Biochemist: A phenylalanine flanked by aspartates stands out at this site on a porin from Alteromonadales. The binder is a nanobody, numbered sequentially rather than by an antibody scheme.

The target is: MKKHAFLLGLSLLSSTVLADNYNTQVDFDYLTVDDFDIIKLEGTYYFDSVTTDNTAWAEAAFMGRNNSASVSYLDFDGAAYALTLGGDYFYNDIFVGLDVTYTDTDYGSSDTNVSGEVGYFFAQNWLVSISGNDEDFSDSLALNTKYIATLADEAFINLEASFLNDDNDFTAAADYYWTAQSSVGVDLSTEDGYNFGLSAQHFFTPAISARLGYMSLDDDDAIVIGLSGRF

The starting binder is: QVQLVESGGGLVQPGGSLRLSCAASGIIYIALRGGWYRQAPGKQRELVARSLSIDSIYYADSVKGRFTISRDNDKSTVYLQMNSLKPEDTAVYYCNILYFRTDGLRVSDSWGQGTQVTVSS

In silico complex, binder last:
Amino acid sequence: MKKHAFLLGLSLLSSTVLADNYNTQVDFDYLTVDDFDIIKLEGTYYFDSVTTDNTAWAEAAFMGRNNSASVSYLDFDGAAYALTLGGDYFYNDIFVGLDVTYTDTDYGSSDTNVSGEVGYFFAQNWLVSISGNDEDFSDSLALNTKYIATLADEAFINLEASFLNDDNDFTAAADYYWTAQSSVGVDLSTEDGYNFGLSAQHFFTPAISARLGYMSLDDDDAIVIGLSGRF
Amino acid sequence: QVQLVESGGGLVQPGGSLRLSCAASGIIYIALRGGWYRQAPGKQRELVARSLSIDSIYYADSVKGRFTISRDNDKSTVYLQMNSLKPEDTAVYYCNILYFRTDGLRVSDSWGQGTQVTVSS
Repeated sequence: MKKHAFLLGLSLLSSTVLADNYNTQVDFDYLTVDDFDIIKLEGTYYFDSVTTDNTAWAEAAFMGRNNSASVSYLDFDGAAYALTLGGDYFYNDIFVGLDVTYTDTDYGSSDTNVSGEVGYFFAQNWLVSISGNDEDFSDSLALNTKYIATLADEAFINLEASFLNDDNDFTAAADYYWTAQSSVGVDLSTEDGYNFGLSAQHFFTPAISARLGYMSLDDDDAIVIGLSGRF
Repeated sequence: QVQLVESGGGLVQPGGSLRLSCAASGIIYIALRGGWYRQAPGKQRELVARSLSIDSIYYADSVKGRFTISRDNDKSTVYLQMNSLKPEDTAVYYCNILYFRTDGLRVSDSWGQGTQVTVSS
């Protein structure tokens, strides 16, 4: 599931400044490739306050295992859109994620699909999961892992990998946080047509952060700019 | 997992016409750009025509005025209409689609397997 790959170096908007805790995150992302502009707006509500103590701020909800509900909207250069409702649930060492996506195009085509993920924490900071989508269940099956290492003096590394059953594609990503507020990342994939990705993220305040991303493709480059708020 | 299905190749006499098609299928995606490439025996693959979804279209000089790229918005299919075919147009024609993955903010390319076009008398 690439929804969780947005956490590899991308993050969200907030307005509060008094405490590091938050219950709501709003994300705006803009992607441009060739002459296409793609916009994503996402809102996430955490049922219990998320704390950023002793963690990279961008990874706080994962480290705290915070249950959430989300809604997102994608716009594809005015020609199509997608609306996703999602939820993440943590109970003891078990993780369950569910997304329902509706896609509609201006030329009359529409579709609804369901994605799910079930995982287990083998350590406080290490999740292994299996994900899939109902439209091509066996081909969409993936084995995923996420591991966050704490380095000395508020430095962290996030490591993620996925193995997709279809074509045996492998994806790997690493984000290096030289402070709790700032990171750079790289991702690689054996997927045809994708070379590599680079990302950077910085929190200007506990409530406001920005992202920059770059994707190298066989025939194109894509750029991502994001803003996030927490409150 | 985007799959491309190409069709419409074959044998034709000089001056004839063929219509190639390229339909994309698979788990939810949005096709952003379609293009056609060709590779003759012993030559490098070359871009023939490319269509962006905003009506920006490119044609190689060797095919301008004879080939037309288009799409069927209802089916996300990209076409190449080839008229006034010449023996020099003989090649394997490949479809390429740039697409957006709806499971994240990610774009990728995909290539078809190719379809043979032969122009001979």

Structural biologist: That residue is the target's Phe36. Every structure and binding outcome here is computed rather than measured. Each variant is compared with its parent, the best binder up to that point.

Biochemist: Take Leu52→Ser in CDR2 with Leu98→Tyr in CDR3. Leu52 grazes the target's Asp34, Asp35 and Phe36, and Leu98 rests on its Val33.

Structural biologist: The pair is predicted to bind worse. Ser52 meets target Phe36, and Tyr98 adds Leu217 and Asp220, but neighboring hydrogen bonds to target Glu191 and Asp219 disappear. The larger ring may displace CDR3.

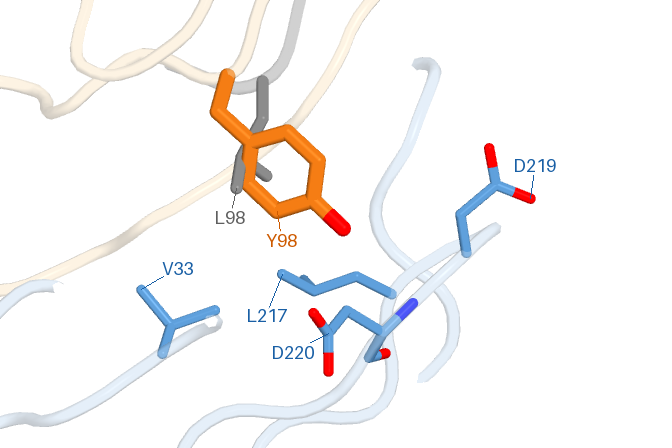
Leu98→Tyr by target Val33, Leu217 and Asp220, with the old side chain gray, the new one orange and target residues blue. Only one of the repeated predictions is pictured each time, with dashes for its possible hydrogen bonds; only those that persist from model to model count as bonds in the text.

Biochemist: What about Leu98→Val with Tyr99→Asp? Besides the leucine's contact, Tyr99 hydrogen-bonds to target Glu191.

Structural biologist: That comes out behind in the prediction. Neither new residue keeps a steady contact. Valine may be too short, and aspartate is probably unwelcome beside a glutamate.

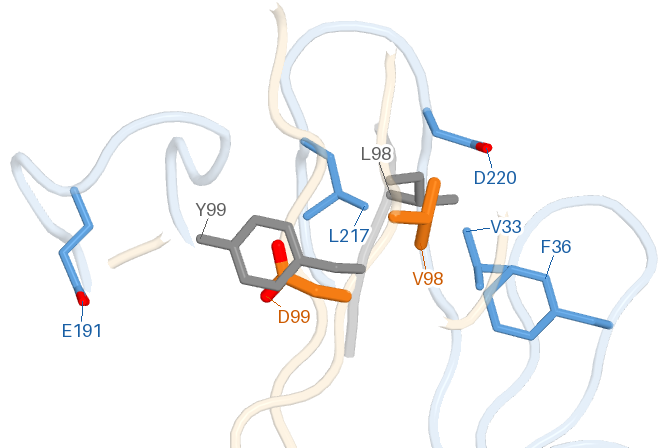
Leu98→Val and Tyr99→Asp with target Val33, Phe36 and Glu191.

Biochemist: And Leu98→Met, again over target Val33, with Asp103→Tyr at a CDR3 position lacking a steady partner?

Structural biologist: By the model, binding is less likely. Met98 keeps Val33 and reaches target Asp220, while Tyr103 finds no partner. Binder Asp109 loses its bond to the target's Asp219 backbone, which may outweigh the gains.

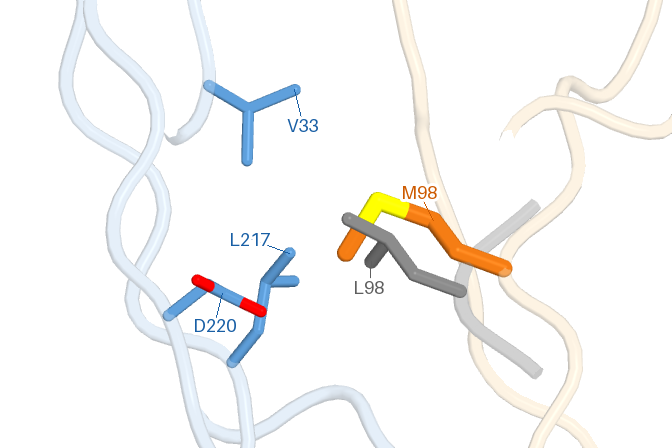
Leu98→Met beside target Val33, Leu217 and Asp220.

Biochemist: Ile54 in CDR2 has no lasting target contact. How does Ile54→Gly fare?

Structural biologist: It comes out ahead in the prediction and becomes the parent. Glycine makes no steady contact either, but binder Ser53 gains a backbone hydrogen bond to target Asp35, and binder Leu32 reaches target Ile38. Added flexibility plausibly lets the loop settle.

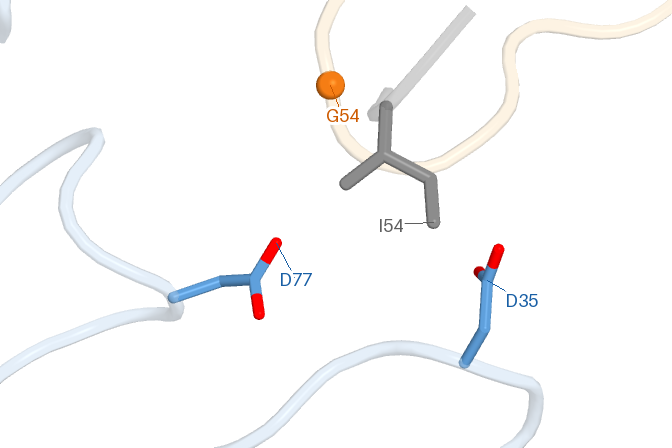
Ile54→Gly with target Asp35 and Asp77.

Biochemist: Consider Leu32→Ile with Arg101→Tyr. Leu32, in CDR1, lies against the target's Phe36, Ile38 and Phe76, while Arg101, in CDR3, just brushes its Glu191.

Structural biologist: This variant is predicted to bind worse. Tyr101 hydrogen-bonds to Glu191, but Ile32 retains only Phe36. Branching near the backbone may fit that hydrophobic patch poorly, though either swap could be responsible.

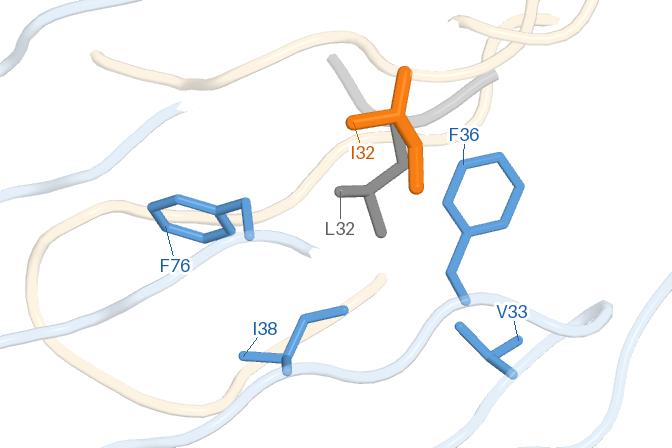
Leu32→Ile near target Phe36, Ile38 and Phe76.

Biochemist: What of Gly26→Ile with Ser53→Glu? Gly26, in CDR1, skims target Asp136. Ser53 touches the target's Phe36 and hydrogen-bonds to its Asp35 and Asp77.

Structural biologist: The prediction puts it behind. Ile26 still only skims Asp136, and Glu53 trades the serine's contacts for target Ala79. A longer, negative side chain probably sits badly between two aspartates.

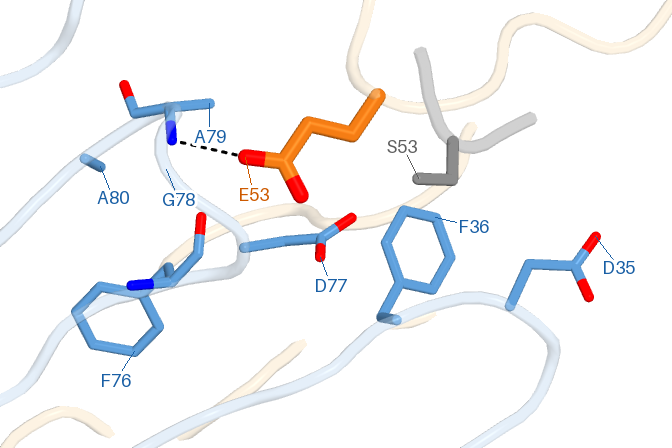
Ser53→Glu with target Asp35, Phe36, Asp77 and Ala79.

Biochemist: And Ile28→Thr in CDR1, where isoleucine leans on target Asn133?

Structural biologist: Predicted binding is about the same, so the parent stays. Threonine only grazes the target's Asn113, Asn133 and Glu135, suggesting that the isoleucine's contact contributes little.

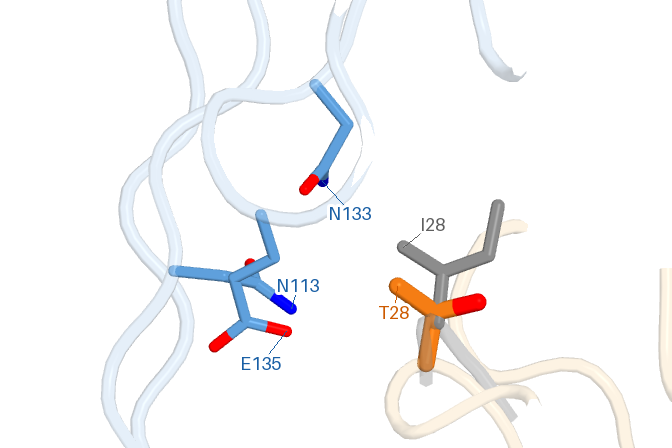
Ile28→Thr beside target Asn113, Asn133 and Glu135.

Biochemist: How about Leu32→Val with Phe100→Leu? Phe100, in CDR3, covers target Ile38, Leu74 and Phe76, overlapping the patch under Leu32.

Structural biologist: The variant is less likely to bind, by the model. Val32 holds only target Phe36, and Leu100 lets go of Leu74. Both side chains shrink, so poorer hydrophobic coverage is a likely cause.

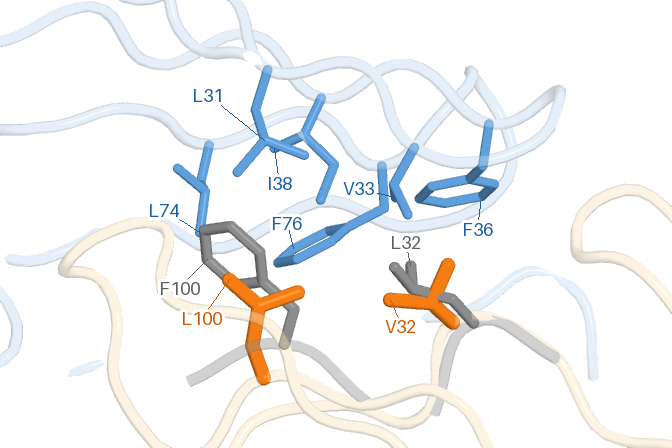
Phe100→Leu and Leu32→Val with target Phe36, Ile38, Leu74 and Phe76.

Biochemist: Now Ser108→Tyr with Asp109→Asn, both in CDR3. Ser108 hydrogen-bonds to target Glu191. Asp109 bonds to the target backbone at Asp218 and Asp219, close to the charges of Asp219 and Asp220.

Structural biologist: This is predicted to bind better, and both swaps carry forward. Tyr108 keeps the Glu191 bond and lies against target Gly193 and Tyr194. Asn109 hydrogen-bonds with the target's Gly193, Asp218 and Asp220. Extra packing and relief of charge repulsion could each help, but their shares cannot be separated.

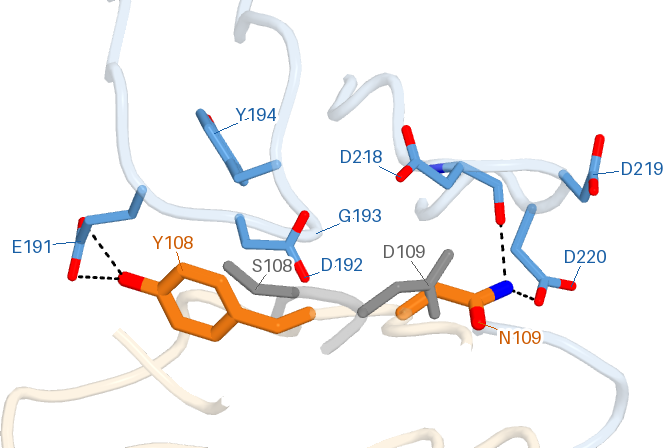
Ser108→Tyr and Asp109→Asn among target Glu191, Gly193, Tyr194 and Asp218 to Asp220.

Biochemist: With Asn109 making those bonds and touching target Leu217, what does Asn109→Lys do?

Structural biologist: It comes out far behind in the prediction. Lysine forms salt bridges with target Asp219 and Asp220, yet gives up the Leu217 and Asp218 contacts. Compact fit seems to matter more here than opposite charge.

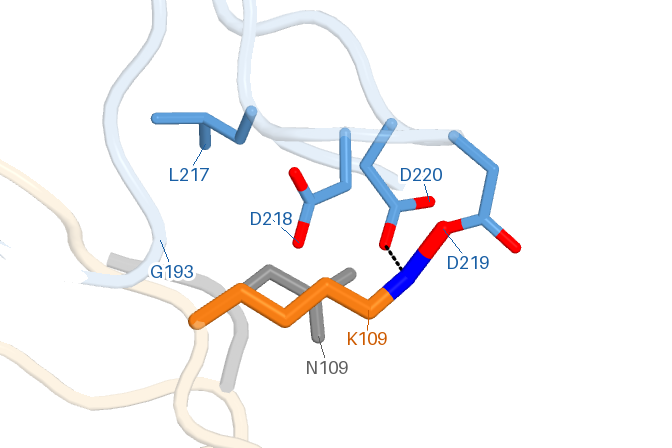
Asn109→Lys with target Gly193 and Leu217 to Asp220.

Biochemist: Take Ile30→Leu with Asp103→Gly. Ile30, in CDR1, sits on the target's Phe76 and Thr103, and the binder's Asp103 still has no steady partner.

Structural biologist: By the model, this variant is more likely to bind, and it becomes the parent. Leu30 covers target Phe76 and Ala80, Gly103 brushes target Leu74, and binder Val107 regains target Val33. Leucine may fit better, or removing an acid may suit this acidic surface.

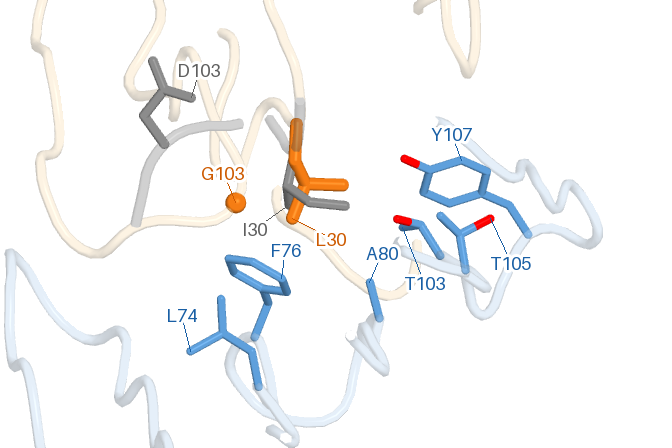
Ile30→Leu and Asp103→Gly near target Leu74, Phe76, Ala80 and Thr103.

Biochemist: What about Arg33→Ile? This CDR1 arginine forms salt bridges with the target's Asp34 and Asp220 and rests against its Phe36.

Structural biologist: It is predicted to bind worse. Isoleucine loses both bridges and hardly reaches Phe36. Arginine's combination of length and charge probably lets it serve all three partners.

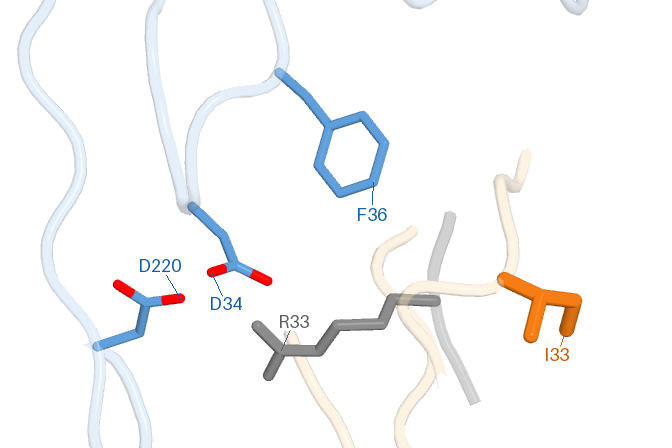
Arg33→Ile with target Asp34, Phe36 and Asp220.

Biochemist: And Arg101→Tyr alone? In this parent, Arg101 bridges to target Asp166 and Glu191.

Structural biologist: That falls behind in the prediction. Tyrosine makes only glancing contact with Glu191, so the lost charge pairing is the likely cost.

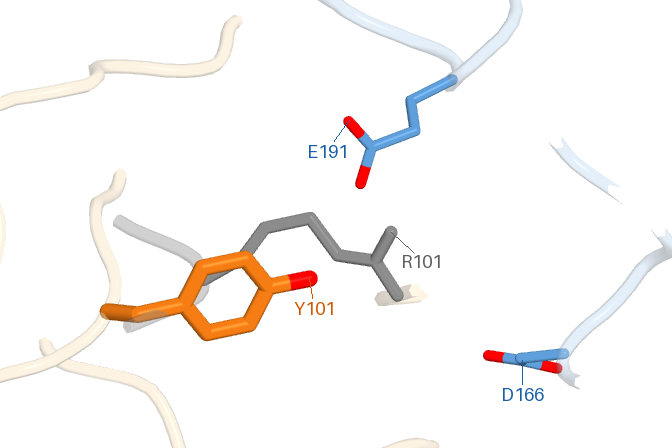
Arg101→Tyr beside target Asp166 and Glu191.

Biochemist: Suppose Arg33→Ile comes with Phe100→Thr. The arginine has its salt bridges, and Phe100 now covers target Ile38 and Phe76.

Structural biologist: The model makes binding less likely. Ile33 merely grazes target Tyr107, and Thr100 keeps only Phe76. Since Arg33→Ile is already unfavorable alone, the threonine's share is unclear.

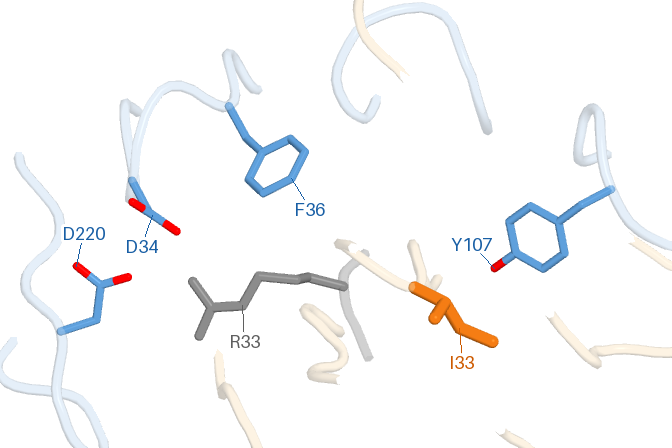
Arg33→Ile with target Asp34, Phe36, Tyr107 and Asp220.

Biochemist: How does Leu52→Lys do, with the leucine now lying on target Phe36?

Structural biologist: It comes out roughly level in the prediction and is not kept. Lysine preserves that contact and adds a salt bridge to target Asp35. The bridge may only repay the cost of pulling water away from the charges.

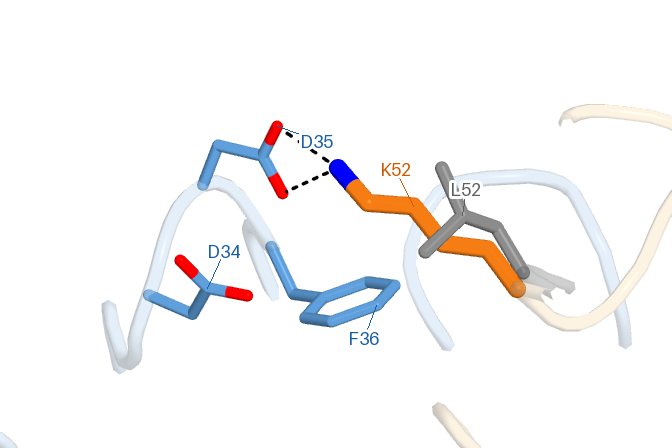
Leu52→Lys by target Asp34, Asp35 and Phe36.

Biochemist: And Ile28→Ser with Arg101→Tyr? Ile28 has no steady contact in this parent, while Arg101 pairs with target Asp166 and Glu191.

Structural biologist: Together they are predicted to bind worse. Ser28 gains a hydrogen bond to target Glu135, but Tyr101 again scarcely meets Glu191. The new bond apparently cannot replace the salt bridges.

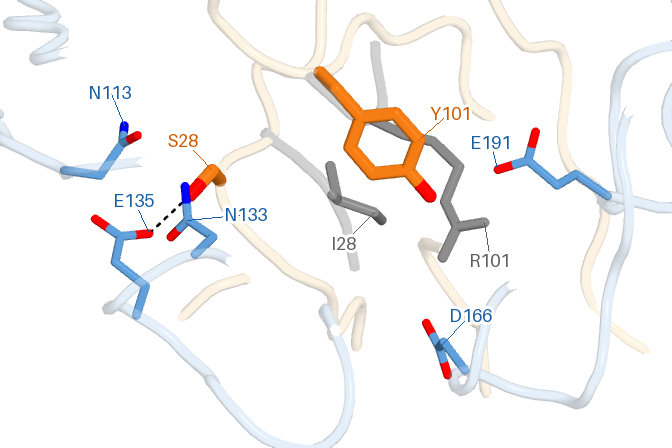
Arg101→Tyr and Ile28→Ser with target Glu135, Asp166 and Glu191.

Biochemist: What about Leu30→Arg with Ser110→Glu? Leu30 sits on target Phe76 and Ala80, and Ser110, in CDR3, hydrogen-bonds to target Asp192.

Structural biologist: The prediction leaves it far behind. Arg30 only brushes target Thr105, and Glu110 has no stable contact. A charge on a hydrophobic patch and an acid beside an acid could both hurt.

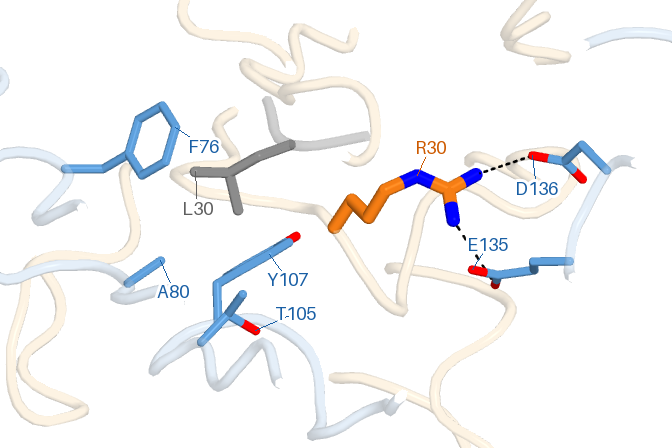
Leu30→Arg near target Phe76, Ala80 and Thr105.

Biochemist: Which design is best overall?

Structural biologist: The one carrying Ile30→Leu, Ile54→Gly, Asp103→Gly, Ser108→Tyr and Asp109→Asn. It is predicted to bind far better than the start, and its interface is modelled with confidence.

Its sequence is: QVQLVESGGGLVQPGGSLRLSCAASGIIYLALRGGWYRQAPGKQRELVARSLSGDSIYYADSVKGRFTISRDNDKSTVYLQMNSLKPEDTAVYYCNILYFRTGGLRVYNSWGQGTQVTVSS

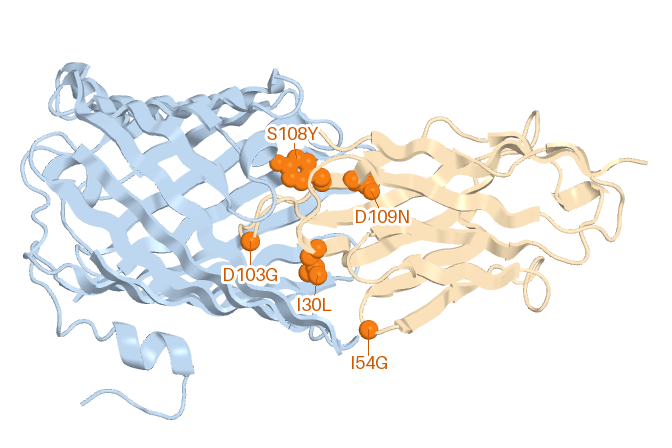
The whole final complex, with the target pale blue, the binder pale orange and side chains that differ from the start as orange spheres.

Biochemist: So what does this target want from a binder?

Structural biologist: The predictions favor hydrophobic side chains over the target's Val33, Phe36, Ile38 and Phe76: leucines at binder positions 30, 32 and 98, and phenylalanine at 100. Around them, they favor arginines at 33 and 101 to pair with the target's acids, tyrosine at 108, a compact neutral asparagine at 109, serine at 110, and glycines at 54 and 103. Single swaps support the choices at 33, 54, 101 and 109, while the others rest on paired swaps. Positions 28 and 52 look more tolerant.

They disfavor shrinking the hydrophobic contacts, removing those arginines, or placing acids beside the target's acids. Positive charge still has to fit: despite new salt bridges, lysine leaves predicted binding about the same at 52 and makes it far worse at 109.